# Design review: a minibinder for an Erythrobacteraceae head-tail adaptor protein

The target was the head-tail adaptor protein from Erythrobacteraceae.

Target sequence: MDGAAARDRKIVFRSNEPTESPTGEMVPDPGEPFATAMASVNYGKASERRQAGADSAEATATARVLSTEKTRAINADHIAELDEATWNVAGNVPWGRRHRDITLVRRA

Starting binder sequence: SAVLTEEERDQLMFALARLIERNFDEFAAEYRRLAGDGDGSSEEVDAEAADVLEEVMEEALDNGEPIDTASELLRAFRRRVRRRRRRR

Backbone model:
């Protein structure tokens, strides 16, 4: 299997519009997936925070995906499902002409 | 989907992503040739080609249609570019 240069992880992006539960609580309610992509994932931001001694609050990852209309539309109102975990989107910046780097922060 | 299992969809997505990655320059050049946009920026051409490739991938996943080679993907890409031009 090719290494980290290949996009080998599936990532799914959804809206995160809170809804009212039957008991009246506002709870997160992921909408329908609007983008599914193959990604190259780098946990360097989490490692950088652990090096600084702030390892508790915010595991981070960067998912590099092909730049498409859907992945360009990803923003901080969205969540991502990656590696059977849910992440908040914290950023979306270009990487070269063809990719987006989506910054993810672990949801508590 | 009703056509493919989740694992089958993932395997097809992975295979297509690798074909796209290895052959992107060829898809971008073909988009430029078919679209007639001569001098569109490299970023604009790349974005449009990627959008077409995503549509091709989604259709293949929905139909359970294997695309195993760059030549097969290029043929599907051409069909989609031509379809998009008719709608524009």
């Amino acid at each position: 299997m090719d290494g980290a240069a290949a996009r080998d992880r599936k990532i799914v992006f959804r809206s995160n519009e809170p809804t009212e539960s039957p008991t009246g609580e506002m709870v997160p309610d992921p909408g329908e997936p609007f983008a599914t992509a193959m990604a190259s994932v780098n946990y360097g931001k989490a490692s950088e925070r652990r090096q600084a001694g702030a390892d508790s609050a915010e595991a981070t990852a960067t998912a590099r995906v092909l730049s498409t209309e859907k992945t360009r539309a990803i923003n901080a109102d969205h969540i991502a499902e990656l590696d059977e975990a849910t992440w908040n989107v914290a950023g979306n910046v270009p990487w070269g002409r063809r990719h987006r780097d989506i910054t993810l922060v672990r949801r508590a | 989907s009703a056509v493919l299992t989740e694992e089958e969809r993932d395997q097809l997505m992975f295979a297509l992503a690798r074909l796209i990655e290895r052959n992107f320059d060829e898809f971008a050049a073909e988009y430029r040739r078919l679209a007639g946009d001569g001098d569109g920026s490299s970023e604009e051409v790349d974005a449009e080609a990627a959008d077409v490739l995503e549509e091709v991938m989604e259709e293949a996943l929905d139909n359970g249609e294997p695309i195993d080679t760059a030549s097969e993907l290029l043929r599907a890409f051409r069909r989609r570019v031509r379809r998009r031009r008719r709608r524009r």

No binder here was made or assayed; all structures and binding effects are predictions.

## Step 1. Glu6 to Trp, Glu21 to Met, Ser42 to Gln

In the starting binder, the first baseline, Glu6 formed a salt bridge with target Lys10. Glu21 paired with target Arg7 and hydrogen-bonded to target His99, while Ser42 touched target Arg97. Predicted affinity decreased sharply, and the variant could not be placed reliably. Removing two acids from basic partners may have been responsible.

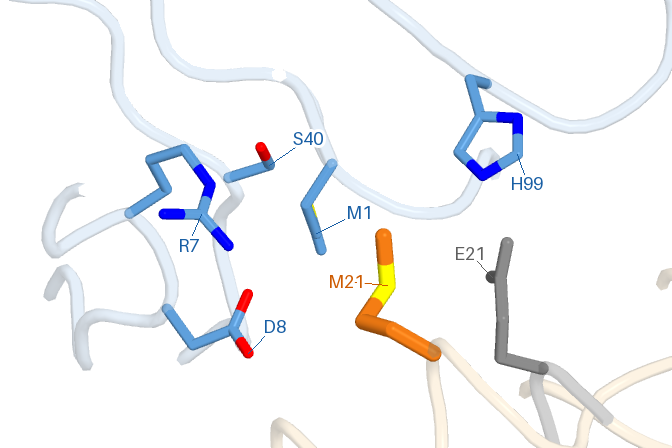
Glu21 to Met near target Arg7 and His99, with the old side chain gray, the new one orange and target residues blue. In every panel, a dashed line is a polar contact in that particular model; the discussion ignores those that don't recur across predictions.

## Step 2. Glu6 to His, Phe24 to His, Ala47 to Leu

Glu6 paired with target Lys10, Phe24 lay against target Leu66 and Arg98, and Ala47 grazed target Arg72. The replacements were predicted to destabilize the complex severely, leaving its arrangement uncertain. Histidine, smaller and more polar than phenylalanine, may have covered the target leucine poorly.

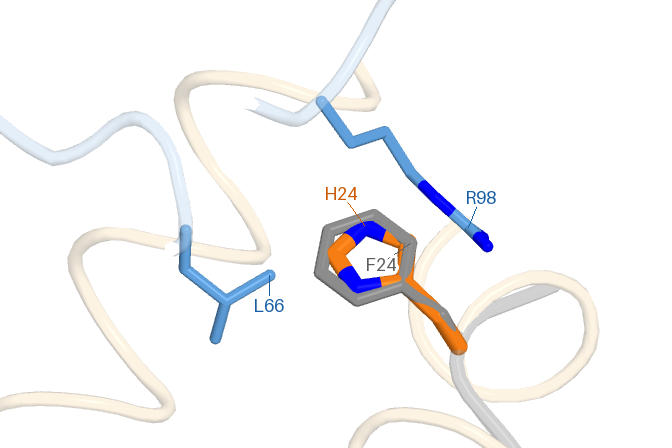
Phe24 to His beside target Leu66 and Arg98.

## Step 3. Glu6 to Phe, Phe14 to Leu, Asp46 to Tyr

Glu6 bridged to target Lys10, Phe14 touched target Asp8 and Met38, and Asp46 paired with target Arg97 and Arg98. This set was expected to reduce affinity greatly. No dependable binding mode emerged, perhaps because neutral tyrosine could not balance the neighboring arginines.

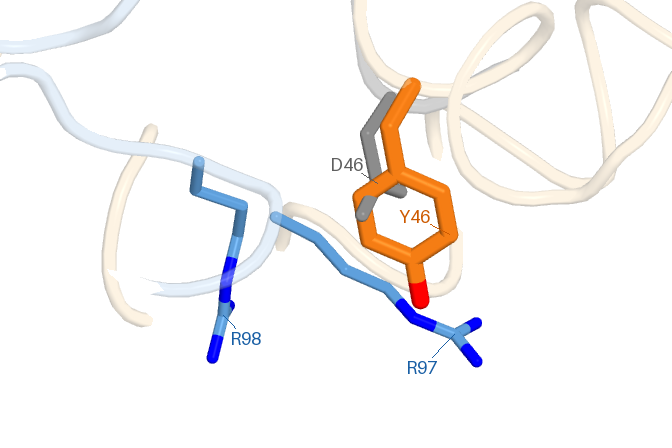
Asp46 to Tyr beside target Arg97 and Arg98.

## Step 4. Ala17 to Gly, Ser42 to Asp, Ala50 to Gly

Ala17 rested on target Met38, Ser42 on target Arg97 and Ala50 on target Leu66. Predicted affinity increased, and this variant became the baseline.

Gly17 only brushed target Met38, and Gly50 skimmed target Leu66, Ser67 and Thr68. Asp42 stayed against target Arg97, while binder Phe14 gained contact with target Lys10. Removing methyl groups may have let the helices settle closer, and the added acid may have suited the basic surroundings. Neither effect was isolated.

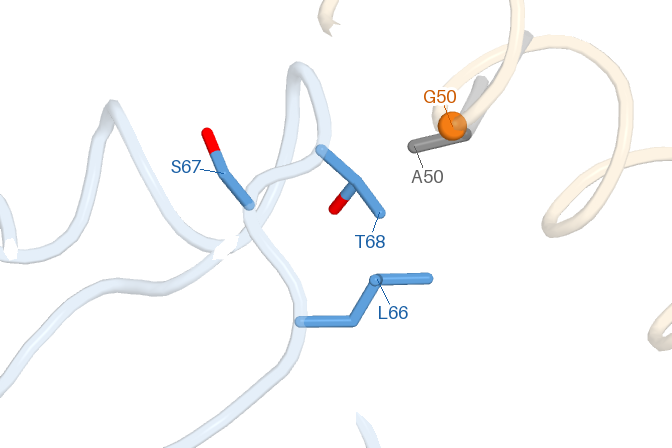
Ala50 to Gly beside target Leu66, Ser67 and Thr68.

## Step 5. Met13 to Ala, Arg18 to Tyr, Glu21 to Lys

In the new baseline, Met13 contacted target Lys10, Thr36 and Met38, Arg18 grazed target Asp8, and Glu21 hydrogen-bonded to target His99. A large decrease in predicted affinity followed, with no trustworthy placement. Lost nonpolar bulk at 13 and reversed charge at 21 were plausible causes.

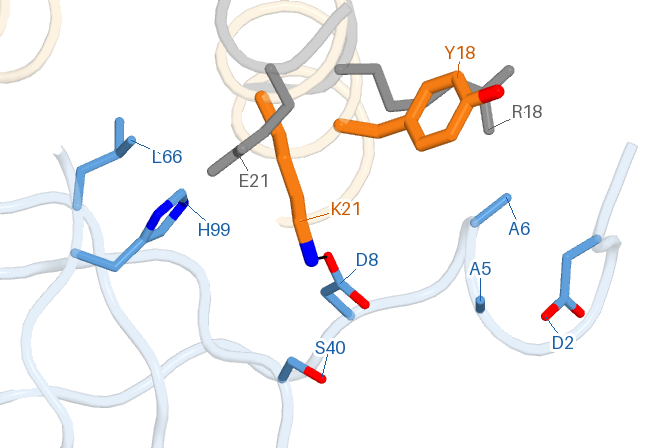
Glu21 to Lys and Arg18 to Tyr near target Asp2, Asp8 and His99.

## Step 6. Ala28 to Leu, Glu54 to Leu, Glu58 to Gln

Ala28 just reached target Arg98, Glu54 lay on target Thr68, and Glu58 paired with target Lys70. Together the replacements were predicted to destabilize the complex greatly. The new contacts were uncertain, but glutamine could not keep the salt bridge, and either leucine may have fitted poorly.

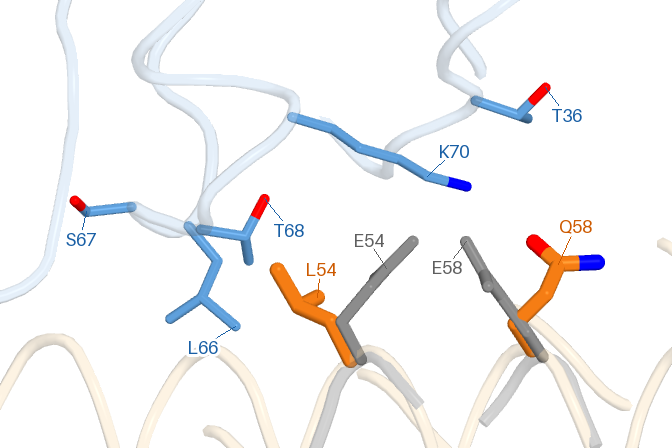
Glu54 to Leu and Glu58 to Gln, overlaid on the baseline pose near target Thr68 and Lys70.

## Step 7. Phe14 to Tyr, Asp25 to Ser, Glu43 to Asp

Phe14 covered target Asp8, Arg9, Lys10 and Met38. Asp25 paired with target Arg98, and Glu43 touched target Arg97. The variant's predicted affinity decreased steeply, and its position was unresolved. Removing one acid and shortening another may have loosened the hold on the arginines.

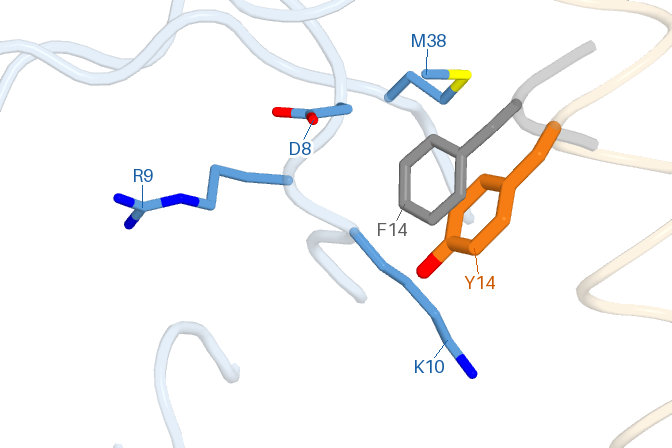
Phe14 to Tyr among target Asp8, Arg9, Lys10 and Met38.

## Step 8. Glu43 to Asp, Glu65 to Thr, Leu74 to Met

Glu43 touched target Arg97, whereas Glu65, in a loop, and Leu74, in the third helix, had no lasting target contact. These changes were expected to reduce affinity substantially. Asp43 still touched the arginine and the other two remained off the interface, so the contacts did not explain the loss.

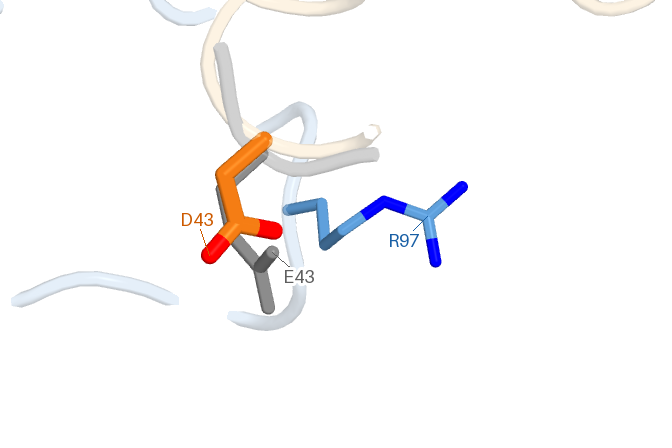
Glu43 to Asp beside target Arg97.

## Step 9. Met13 to Phe, Ala35 to Ser, Glu54 to Ala

Met13 lay against target Lys10, Thr36 and Met38, and Glu54 against target Thr68. Ala35 had no consistent partner. The replacements were predicted to stabilize the complex and were carried into the baseline.

Phe13 kept methionine's partners and added target Ala37, Ala54 still touched target Thr68, and Ser35 stayed free. Binder Arg18 and Asp51 settled against target Met38 and Glu69, respectively. Glu6 lost its salt bridge, and Asp10 and Asp46 lost packing against target Lys10 and Arg97, respectively. Broader coverage of the target strand by the flat ring was a plausible source of the gain, although it was never tried alone.

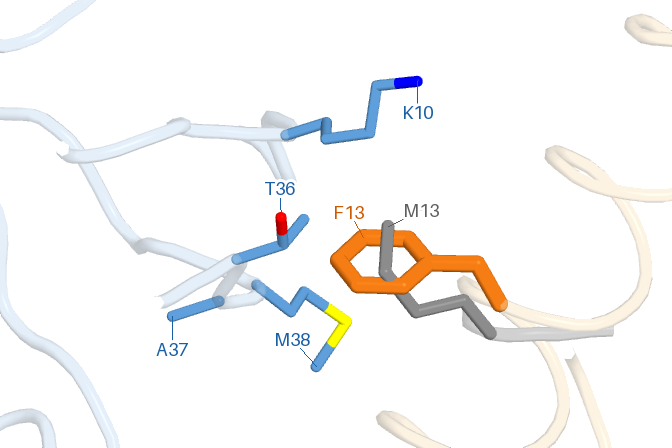
Met13 to Phe against target Lys10, Thr36, Ala37 and Met38.

## Step 10. Phe14 to Ile, Arg18 to Gln, Asp46 to Phe

Phe14 spanned target Asp8 through Lys10 and Met38. Arg18 now formed a salt bridge with target Asp8, as Asp46 did with target Arg97 and Arg98. Predicted affinity decreased markedly.

Ile14 no longer reached target Lys10, Gln18 held target Asp8 by a hydrogen bond, and Phe46 touched only target Arg97. Binder Asp42 traded packing for a salt bridge with that arginine, apparently too little to offset the lost charge pairs.

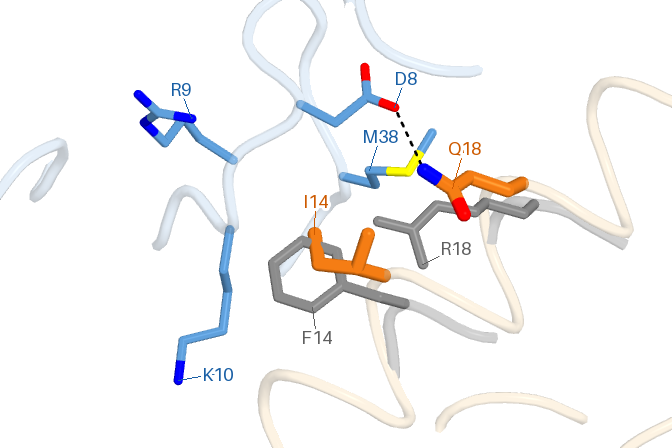
Phe14 to Ile and Arg18 to Gln near target Asp8, Lys10 and Met38.

## Step 11. Arg18 to Ala, Asp25 to Ser, Glu58 to Lys

The original residues formed salt bridges with target Asp8, Arg98 and Lys70, respectively. Replacing them was predicted to destabilize the complex severely. No reliable arrangement remained, probably because those pairs were removed and Lys58 brought positive charge toward a target lysine.

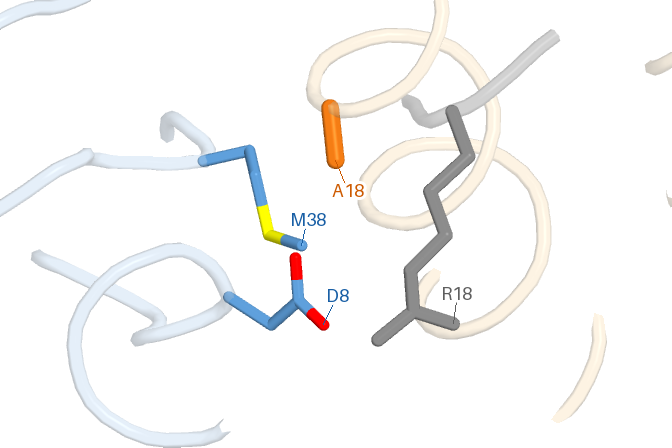
Arg18 to Ala beside target Asp8 and Met38.

## Step 12. Ser41 to Thr, Ala54 to Gly, Ser71 to Ala

Ala54 touched target Thr68, while neither serine had a steady target partner. Predicted affinity was essentially unchanged, and the baseline was retained. Gly54 only skimmed the threonine. Binder Asp46 and Glu58 gained packing against target Arg97 and Lys70, respectively, but binder Glu55 approached the like-charged target Glu69. These shifts may have cancelled out.

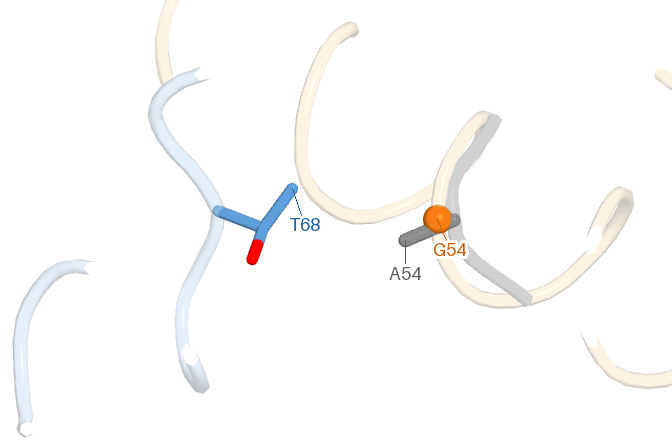
Ala54 to Gly beside target Thr68.

## Step 13. Asp10 to Glu, Asp42 to Glu, Asp51 to Arg

Asp10 paired with target Lys10, and Asp42 touched target Arg97. Asp51 bridged to target Arg72 and hydrogen-bonded to the backbone of target Glu69, despite that residue's negative charge. The set was expected to reduce affinity greatly, and its contacts were unresolved. Arg51 might have complemented the glutamate, but probably sacrificed the backbone bond and repelled the target arginine.

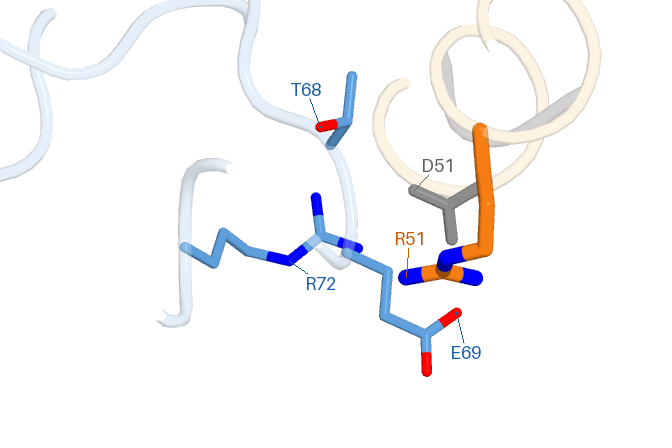
Asp51 to Arg, overlaid on the baseline pose near target Glu69 and Arg72.

## Step 14. Phe13 to Trp, Gly17 to Phe, Glu21 to Val

Phe13 covered target Lys10 and Thr36 through Met38, Gly17 brushed target Met38, and Glu21 hydrogen-bonded to target His99. There was a large decrease in predicted affinity.

Trp13 kept only target Thr36 and Met38, Phe17 pressed on that methionine, and Val21 had no steady partner. Target Lys10 gained packing from binder Asp10 but lost Phe14, and target Met38 lost binder Arg18. The larger rings may have displaced the first helix, compounding the missing hydrogen bond.

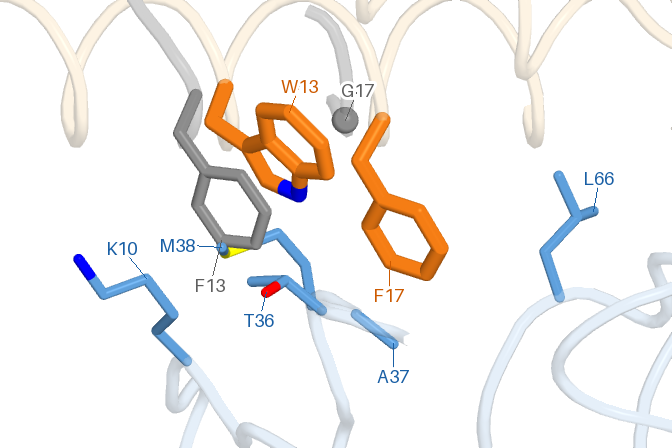
Phe13 to Trp and Gly17 to Phe near target Lys10, Thr36 and Met38.

## Step 15. Arg18 to Leu, Phe24 to Glu, Asp42 to Tyr

Arg18 engaged target Asp8 and Met38, Phe24 lay on target Leu66 and Arg98, and Asp42 met target Arg97. This combination was predicted to destabilize the complex strongly and gave no credible placement. Possible causes included the lost salt bridge and a charge placed against the target leucine.

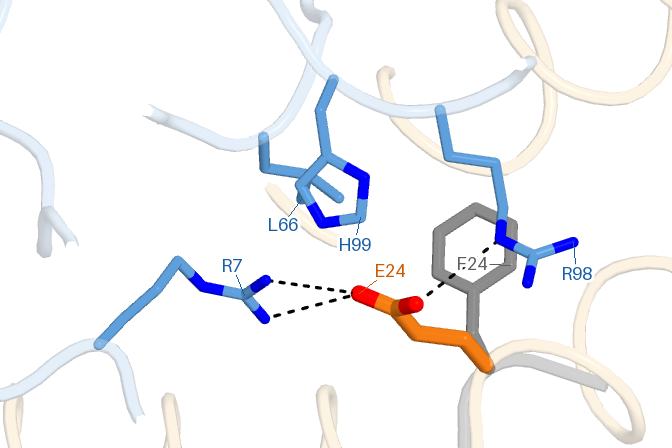
Phe24 to Glu near target Leu66 and Arg98.

## Step 16. Asp46 to Gly, Asp51 to Leu, Glu58 to Leu

Along the second helix, Asp46 paired with target Arg97 and Arg98, Asp51 with target Arg72, and Glu58 with target Lys70. Predicted affinity decreased drastically, leaving the binding mode undefined. The helix had probably lost much of its attraction to this basic surface.

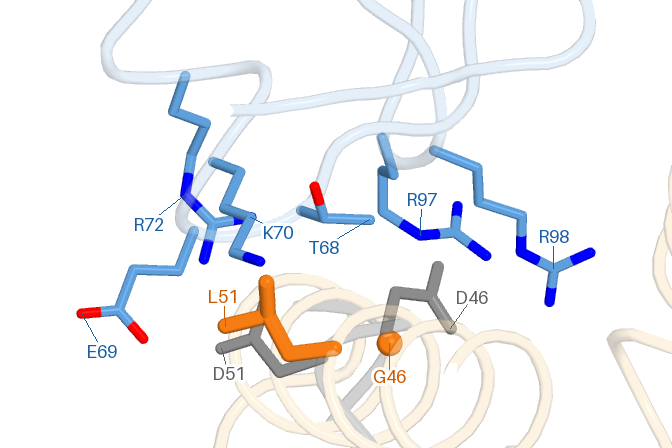
Asp51 to Leu and Asp46 to Gly, overlaid on the baseline pose near target Arg72, Arg97 and Arg98.

## Step 17. Phe14 to Tyr, Asp42 to Met, Ala47 to Asp

Phe14 contacted target Asp8 through Lys10 and Met38, Asp42 touched target Arg97, and Ala47 grazed target Arg72. The replacements were expected to leave affinity about the same and were not adopted.

Tyr14 exchanged packing against target Lys10 for a hydrogen bond to its backbone. Met42 stayed on target Arg97, and Asp47 formed a salt bridge with target Arg72. The cost of stripping water from the new polar groups may have offset their bonds. Tolerance of Tyr14 here suggested that the acid replacements mattered more in step 7.

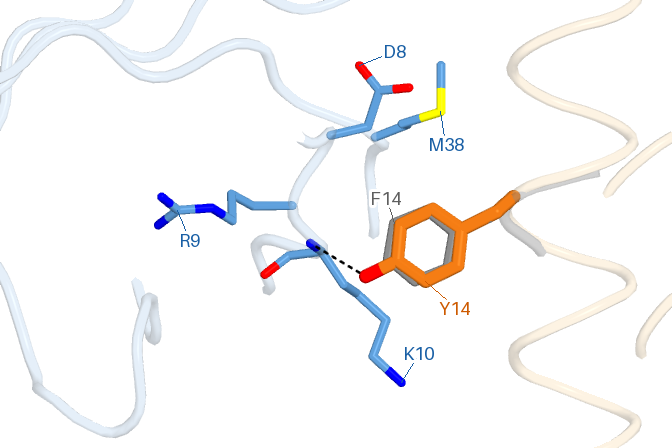
Phe14 to Tyr beside target Asp8, Arg9, Lys10 and Met38.

## The resulting design

The best design came from step 9, with predicted affinity far above the start. It carried Ala17 to Gly, Ser42 to Asp and Ala50 to Gly, followed by Met13 to Phe, Ala35 to Ser and Glu54 to Ala.

Final sequence: SAVLTEEERDQLFFALGRLIERNFDEFAAEYRRLSGDGDGSDEEVDAEAGDVLAEVMEEALDNGEPIDTASELLRAFRRRVRRRRRRR

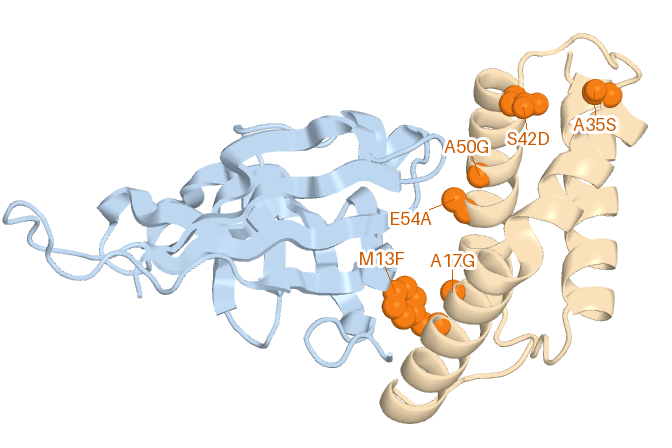
The final complex, with the target pale blue, the binder pale orange and side chains that differ from the start as orange spheres.

## What this target wants

Because replacements always came in groups, preferences at single positions remained inferences. On the binder's first helix, the predictions favored phenylalanine at 13 and phenylalanine or tyrosine at 14, around target Met38, with Phe24 against target Leu66. Polar support came from Arg18 facing target Asp8 and Glu21 facing target His99.

They also favored acids opposite the target's basic residues: Asp10 for Lys10, Asp25 and Asp46 for the Arg97 and Arg98 loop with Glu43 alongside, Asp51 for Arg72, and Glu58 for Lys70. Small residues suited binder positions 17, 50 and 54, while 42 accepted aspartate or methionine. The predictions disfavored combinations that removed or reversed the paired charges, made position 24 polar, or crowded target Met38 with larger rings.